Mutating a helical minibinder against an Alicyclobacillus thioesterase

An aspartate just after a proline, at the start of a helix near the end of the chain, is the most distinctive residue of this site on a thioesterase from Alicyclobacillus. The rest of the surface mixes acidic and polar side chains with a leucine, a methionine, an isoleucine and an arginine. The binder was a 75-residue minibinder that faced it with two helices.

Target sequence: MTTKTQIEILVRSTEIDVNGHVNNAKYLEYLEWGREDWYEQLGLDYQTLKDMDIVTVVAHISADYKAEAIQNDRLRIITWLDSVRNTSMTMKQTINNQHDVVVLEATVVIVTVSASSHEKIRVPDQIRSLV

Starting binder: SLLEEILERLNEALEIVGKAYVAAKRRLKRAGASQEVHDAVRKAYAEIMKKLLGMSAEVRELIEEERARSGGHHQ

The predicted pose of the binder on its target:
Amino acid sequence: MTTKTQIEILVRSTEIDVNGHVNNAKYLEYLEWGREDWYEQLGLDYQTLKDMDIVTVVAHISADYKAEAIQNDRLRIITWLDSVRNTSMTMKQTINNQHDVVVLEATVVIVTVSASSHEKIRVPDQIRSLV
Amino acid sequence: SLLEEILERLNEALEIVGKAYVAAKRRLKRAGASQEVHDAVRKAYAEIMKKLLGMSAEVRELIEEERARSGGHHQ
């Protein structure tokens, strides 16, 4: 049973491009905040993982932009673990607006690496057991 | 197999320790605990998890050795 986590952000004027819509690169930042929250909820923030000799590296992000977002939209970033391989895992994320319209769907491939040796390592069992 | 059962118990231990750590972090935050206390608790958790993960790795190695001796029967 995969735990889904959620954060909400308010789109502010500084996030809008000249066309009145959220900049595409900004969505990647929202997705990153969503993944940071997912890790935090599991007690696996960056420093904790590093103390365990583990670093996560994003190897791939794909995103399908389904609808536009504008100033004052309330976006919910939903994050969950989709699958785990030996040294990598796949997370899925969606961004929905306040009307439950899907704004963006994303797939993120993350590789686990030893902080000290820089080699790929098995995804930690406490993550693997979530799926 | 016995080794697979042991691995499952280790996974359960990881989950229990992880949940305990998350609860401890939240309690420390509400209490306004110092960064030094937060760091000490985090490091203790990380040490425990490294040991448990190391034990799991050793058990997985034994499983692979057993499978190699028996001709590779596995899923």

Every structure and every change in binding described here was predicted by computation, and none was measured. Each trial put mutations into the working design, meaning the best binder up to that point, and was compared with it. All mutations are in the binder.

Trial 1. K25A/R42K changed a charged residue on each helix. K25, on helix 1, had formed a salt bridge with target E40. R42, on helix 2, had lain against target Q47 and T48 and paired with D51. The calculation strongly disfavored the variant, and it was dropped. No reliable bound structure emerged. Alanine cannot make a salt bridge, and lysine keeps arginine's charge but lacks its flat, multiply hydrogen-bonding tip, so either change could have been responsible.

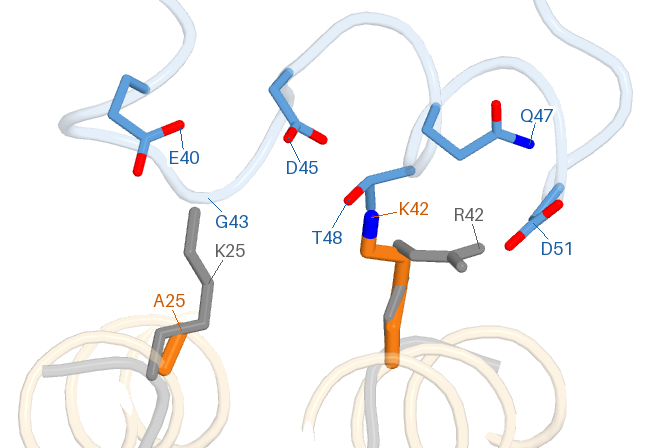
K25A/R42K laid onto the earlier pose near target E40, Q47, T48 and D51, with old side chains in gray, new ones in orange and target residues in blue. Dashes in these pictures mark polar contacts in a single prediction; the text goes by what most predictions agree on, which may be fewer bonds.

Trial 2. V22I/R27E fell entirely on helix 1, where V22 had rested against target L42 and R27 had made no lasting contact. This pair was favored by the calculation and became the working design. I22 still met L42, and E27 stayed clear of the target. An extra carbon may have improved the hydrophobic fit, though the charge reversal could also have helped the binder's own helix.

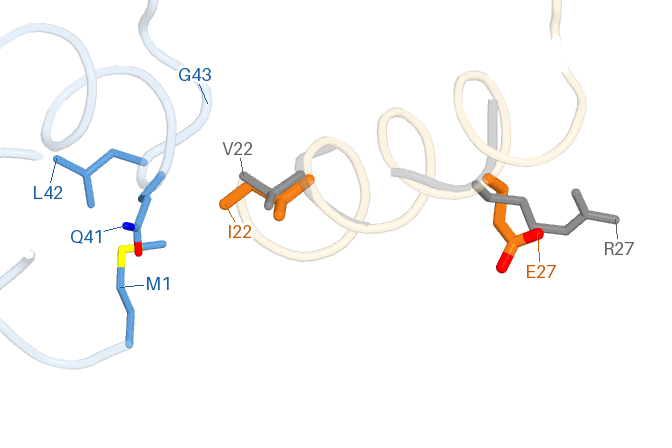
V22I/R27E, shown with target Q41, L42 and G43.

Trial 3. R42K/A46V altered neighboring turns of helix 2. R42 had engaged target Q47, T48 and D51, and A46 had also sat against D51. The result was heavily disfavored, with no dependable binding pose, and was not kept. Lysine at 42 had now appeared in two variants that lost their pose, which suggested that positive charge alone was insufficient there.

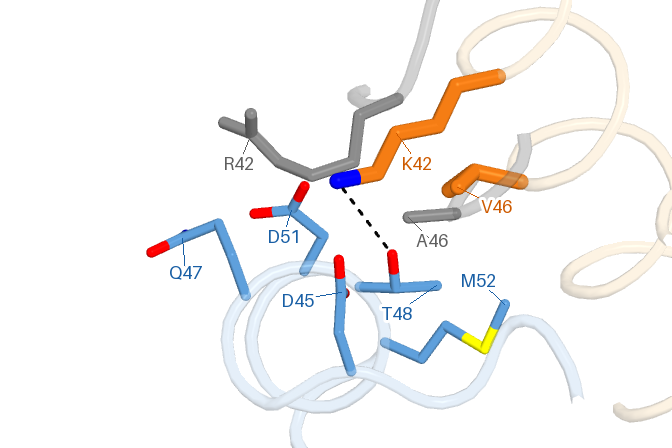
R42K/A46V beside target Q47, T48, D51 and M52.

Trial 4. R42L/L53M replaced the same arginine along with L53, which lay farther down helix 2 against target P124 and D125. The calculation disfavored this by a wide margin, so the working design stood. The binder could not be placed with confidence. Leucine offers nothing to the carboxylate of target D51, a plausible cause, although this trial alone could not clear the methionine.

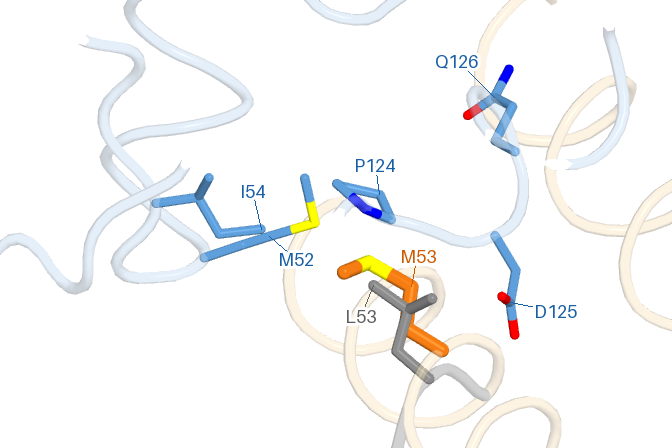
L53M among target M52, I54, P124, D125 and Q126.

Trial 5. A20S/L53M combined that methionine with a change at A20, a helix 1 residue with no steady hold on the target. L53 had been touching target P124 and D125. The variant was favored, and both mutations were carried forward. S20 made no regular contact, while M53 kept target P124 and reached I54 in place of D125. Binder L14 picked up target Q126, and Y21 both leaned on and hydrogen bonded to T48. Binder Y45 and M49 let go of T48 and Q126, respectively. The flexible methionine may have allowed a small resettling, but its share of the gain was not isolated. Its acceptance here pointed to R42L as the problem in trial 4.

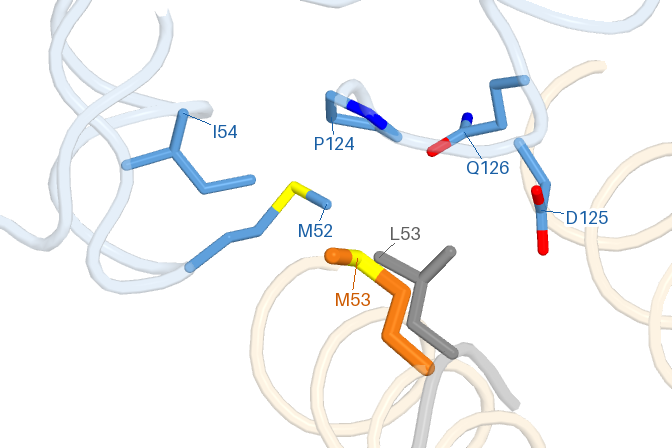
L53M with target I54, P124 and D125 nearby.

Trial 6. R42Y/M49I took out the arginine paired with target D51 and a helix 2 methionine that had nestled against target M52. Strongly disfavored by the calculation, it gave no trustworthy complex and was discarded. Tyrosine is flat and can hydrogen bond, but it has no positive charge for D51. The shorter, branched isoleucine may also have fitted M52 poorly.

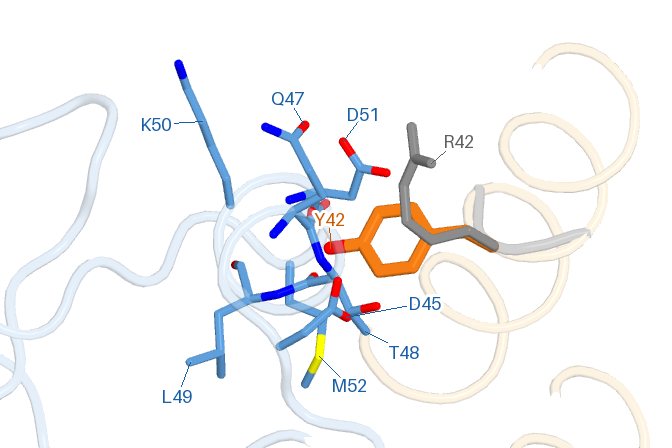
R42Y laid onto the earlier pose next to target Q47, T48 and D51.

Trial 7. L14F/M53F put an aromatic ring on each helix. L14 had contacted target Q126, and M53 had contacted target I54 and P124. The calculation came out firmly against the pair, and neither was kept. A pose was still obtained, in which F14 lay on target D125 and F53 had no steady partner. Binder Y21 lost its hold on target T48, while Y45 came against T48 and M52 and hydrogen bonded to Q126. The rigid rings probably fitted this region badly and shifted the binder, at a cost the new contacts did not repay.

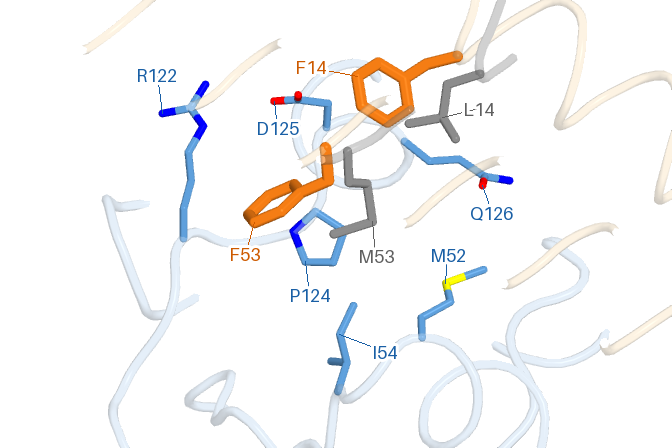
L14F/M53F around target I54, P124, D125 and Q126.

Trial 8. I22L/R60D changed opposite ends of the interface. I22 had covered target L42 and G43. R60, late in helix 2, had formed a salt bridge with target D125 while lying against target R122, despite their like charges. The variant was sharply disfavored and set aside, with no convincing pose. Aspartate might have complemented R122, but it would also have put a negative charge near D125 and removed the bridge. That seemed a likelier cause than the leucine.

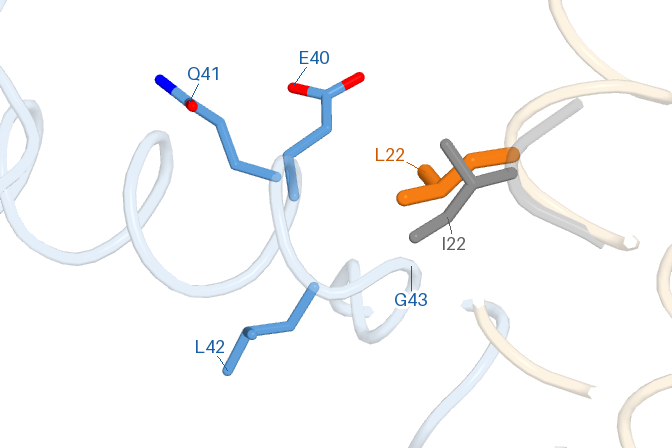
I22L facing target Q41, L42 and G43.

Trial 9. N11L/A57E involved two peripheral residues. N11, on helix 1, had only grazed target D125, and A57, on helix 2, had no consistent contact. The calculation favored the combination, making it the working design. L11 settled against target D125 and S129, while E57 brushed R122 and D125. Binder S56 gained a hydrogen bond to D125, I22 reached target Q41 and M53 reached M52, although R60 stopped resting on R122. Leucine probably covered more surface and suited the helix better than asparagine, and glutamate may have eased the crowding of positive charge near R122.

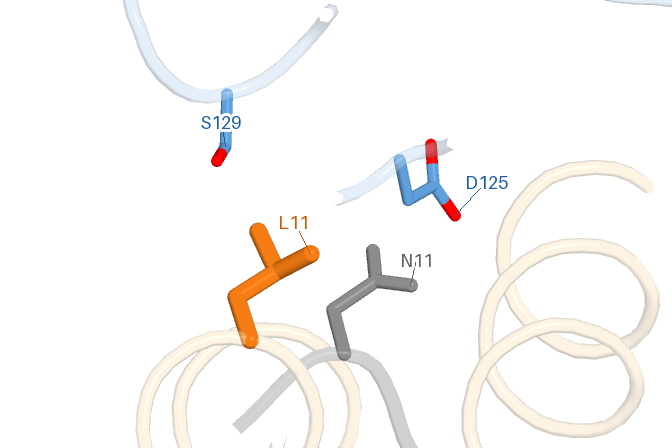
N11L alongside target D125 and S129.

Trial 10. V37E/S56A changed V37, a helix 2 residue with no regular target contact, and S56, which had hydrogen bonded to target D125. This was strongly disfavored and went no further. E37 made no contact either, and A56 only skimmed D125. Binder L14 moved from target Q126 to D125, L11 left S129, Y21 no longer pressed on T48, and Y45 met T48 and M52. The missing hydrogen bond was one candidate cause. Another was that glutamate at 37 disturbed the binder's own packing, which the interface contacts could not show.

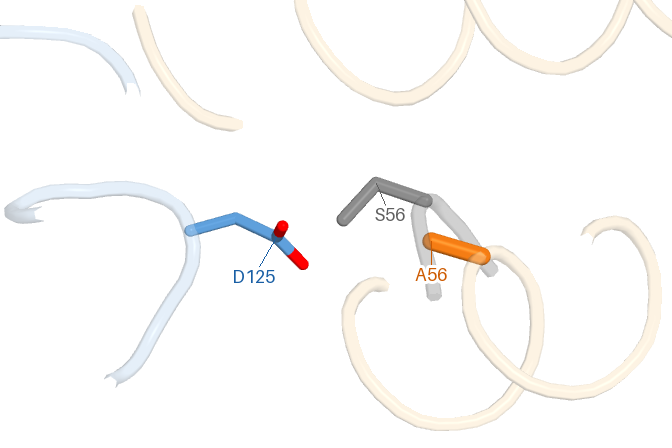
S56A next to target D125.

Trial 11. M53L/S56A restored the original leucine and again removed the serine hydroxyl. M53 had touched target M52, I54 and P124, and S56 had bonded to target D125. Here the calculation favored the change, and both mutations entered the working design. L53 returned to P124 and D125, with A56 in only glancing contact with D125. Binder R60 regained target R122, while L11 lost S129 and I22 lost Q41. The serine's hydrogen bond was apparently dispensable, which cast suspicion on V37E in trial 10. Leucine and methionine had each now appeared at 53 in a favored pair, so neither was shown to be better on its own.

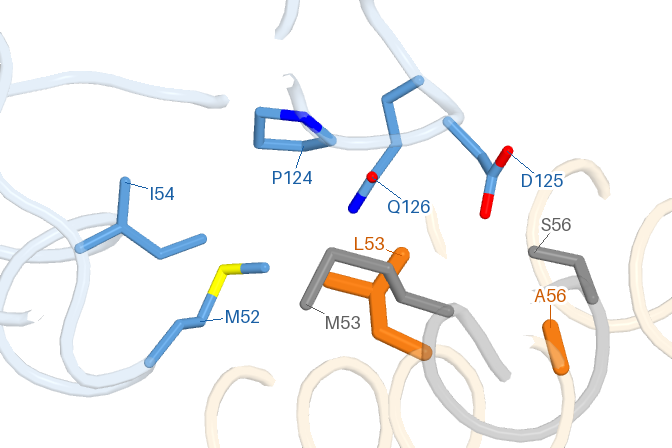
M53L/S56A near target M52, I54, P124 and D125.

Trial 12. R42E/K43R changed adjacent helix 2 residues. R42 had held target Q47, T48 and D51, whereas K43 had scarcely reached D51. The variant was disfavored by a large margin and was not retained. No credible pose was found. Glutamate at 42 would be expected to repel D51, and an arginine one position along evidently did not compensate, perhaps because it pointed in a different direction.

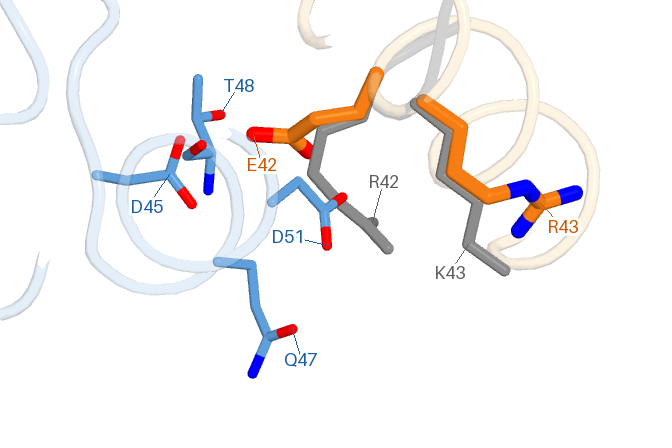
R42E/K43R laid onto the earlier pose by target Q47, T48 and D51.

Trial 13. M49F/R60Q replaced the methionine lying on target M52 and the arginine that met target R122 and D125. The calculation strongly disfavored it, leaving the working design unchanged. The binding mode became uncertain. Glutamine would remove the like-charge encounter with R122 but also the salt bridge to D125, and the ring at 49 may have crowded M52.

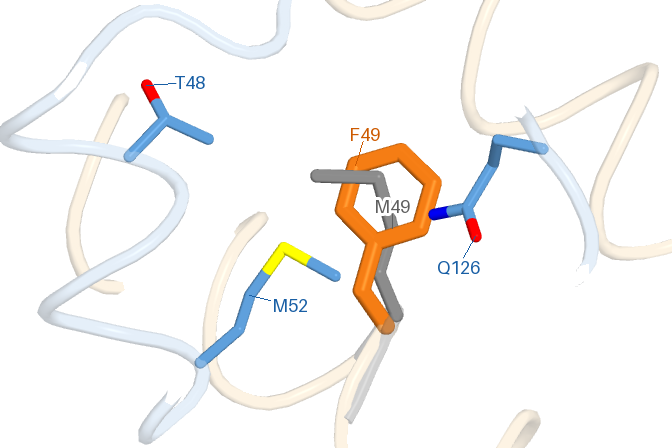
M49F laid onto the earlier pose among target T48, M52 and Q126.

Trial 14. A46V/L53I introduced two beta-branched residues into helix 2, where A46 had touched target D51 and L53 had touched target P124 and D125. The pair was disfavored, though less severely than the other rejected variants, and was dropped. V46 contacted both D51 and M52, and binder L14 gained D125, but I53 left its old partners and only brushed target M52 and Q126. The loss of packing at 53 may explain the result, as may the lower helix propensity of both residues. Since a pose survived with V46, R42K looked the likelier culprit in trial 3.

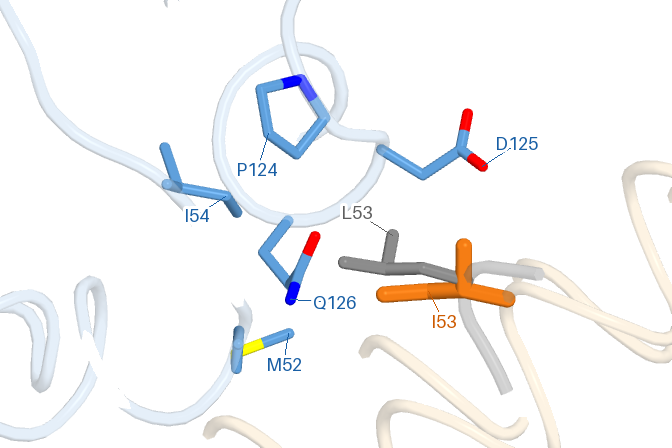
L53I with target M52, P124, D125 and Q126.

Trial 15. R42A/K43A trimmed away both the arginine on target Q47, T48 and D51 and the lysine at the fringe of D51. The calculation weighed heavily against this variant, which yielded no reliable complex and was rejected. Alanines suit a helix and are unlikely to clash, so the loss most likely reflected missing interactions, chiefly those of R42.

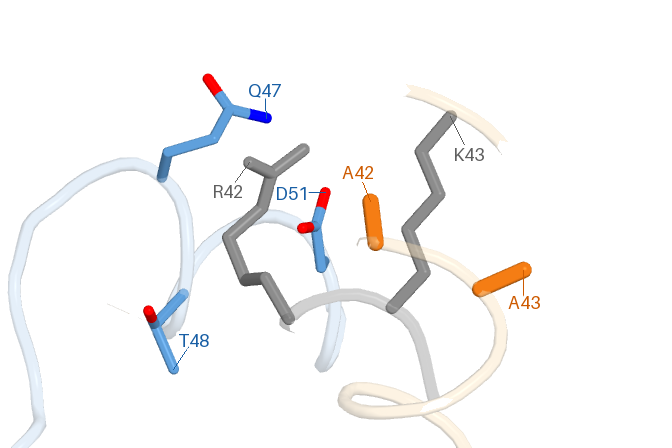
R42A/K43A opposite target Q47, T48 and D51.

Trial 16. L14W/R60V exchanged the leucine against target Q126 and the arginine bridging to target D125. It was greatly disfavored and not carried forward. The binder had no well-defined placement. Valine could not supply the salt bridge, and tryptophan may have been too bulky at 14, where phenylalanine had also been part of a disfavored pair.

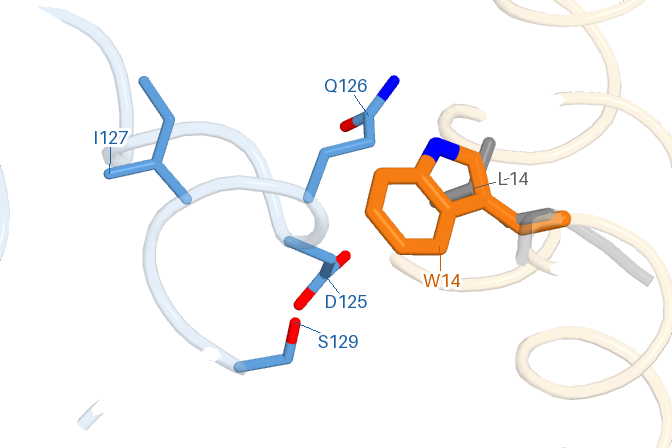
L14W laid onto the earlier pose near target D125, Q126 and S129.

Trial 17. A56L/R60L placed leucines on successive turns of helix 2. A56 had lightly touched target D125, and R60 had paired with it while lying along target R122. The calculation strongly disfavored the pair, and the working design stayed. Again no pose could be trusted. Two hydrophobic side chains beside D125 would probably shield its carboxylate from water without giving it a partner.

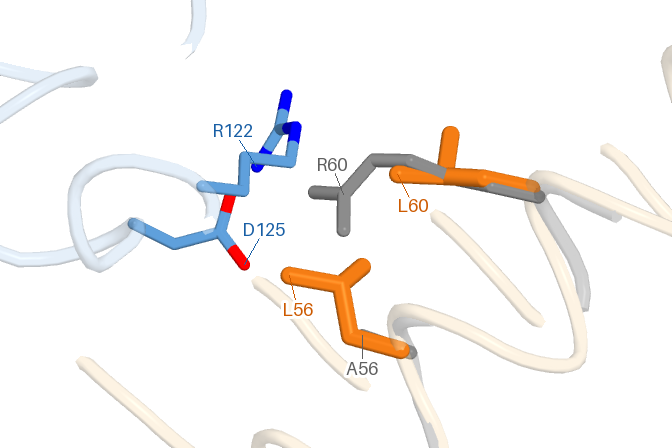
A56L/R60L laid onto the earlier pose beside target R122 and D125.

Trial 18. A46Y/R60Y put tyrosines in place of the alanine against target D51 and the arginine at target R122 and D125. This variant was strongly disfavored as well, lacked a dependable pose and was not kept. A ring at 60 could in principle stack on R122, but it would not replace the charge pairing with D125. Tyrosine at 46 may also have been too large for the space beside D51.

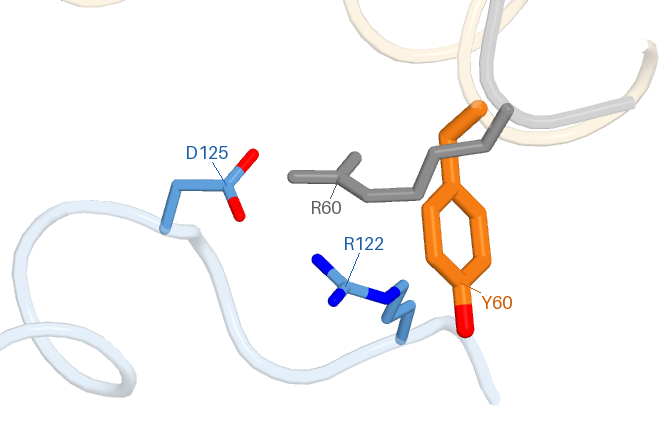
R60Y laid onto the earlier pose with target R122 and D125.

The best design overall was the one from trial 11, carrying N11L/A20S/V22I/R27E/S56A/A57E relative to the start. It was favored over the starting binder by a large margin, and its interface was predicted with confidence.

Final binder: SLLEEILERLLEALEIVGKSYIAAKRELKRAGASQEVHDAVRKAYAEIMKKLLGMAEEVRELIEEERARSGGHHQ

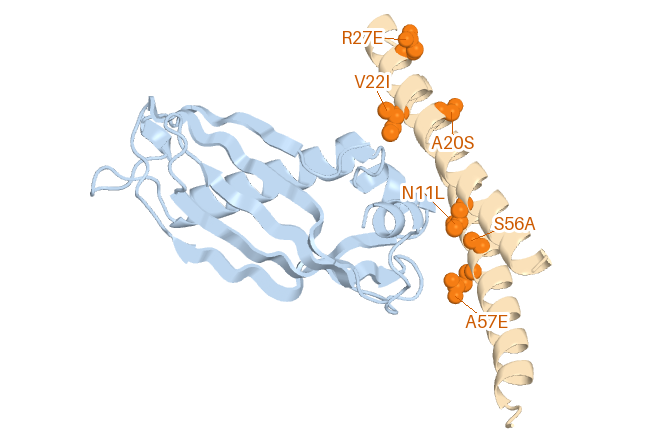
The whole final complex, with the target in pale blue, the binder in pale orange and the side chains that differ from the start as orange spheres.

For this target, the predictions favored above all an arginine at binder position 42, lying on target Q47 and T48 and pairing with D51, and another at 60, pairing with target D125 beside R122. Every variant that replaced either lost its pose, even with lysine at 42. Each also carried a second mutation, so the case rests on the repeated pattern.

Around those arginines, the predictions favored moderate hydrophobic side chains on the binder: leucine or methionine at 53 against target P124, methionine at 49 against M52, leucines at 11 and 14 by D125 and Q126, and isoleucine at 22 on L42 and G43. Small residues served at 46 and 56. Binder Y21 hydrogen bonded to target T48 and K50 rested on M52, though neither was varied, and K25 paired with target E40 and D45. On the evidence of these paired mutations, the things to avoid are losing either arginine, aromatic rings at 14, 46, 49 or 53, the beta-branched pair at 46 and 53, and probably glutamate at 37.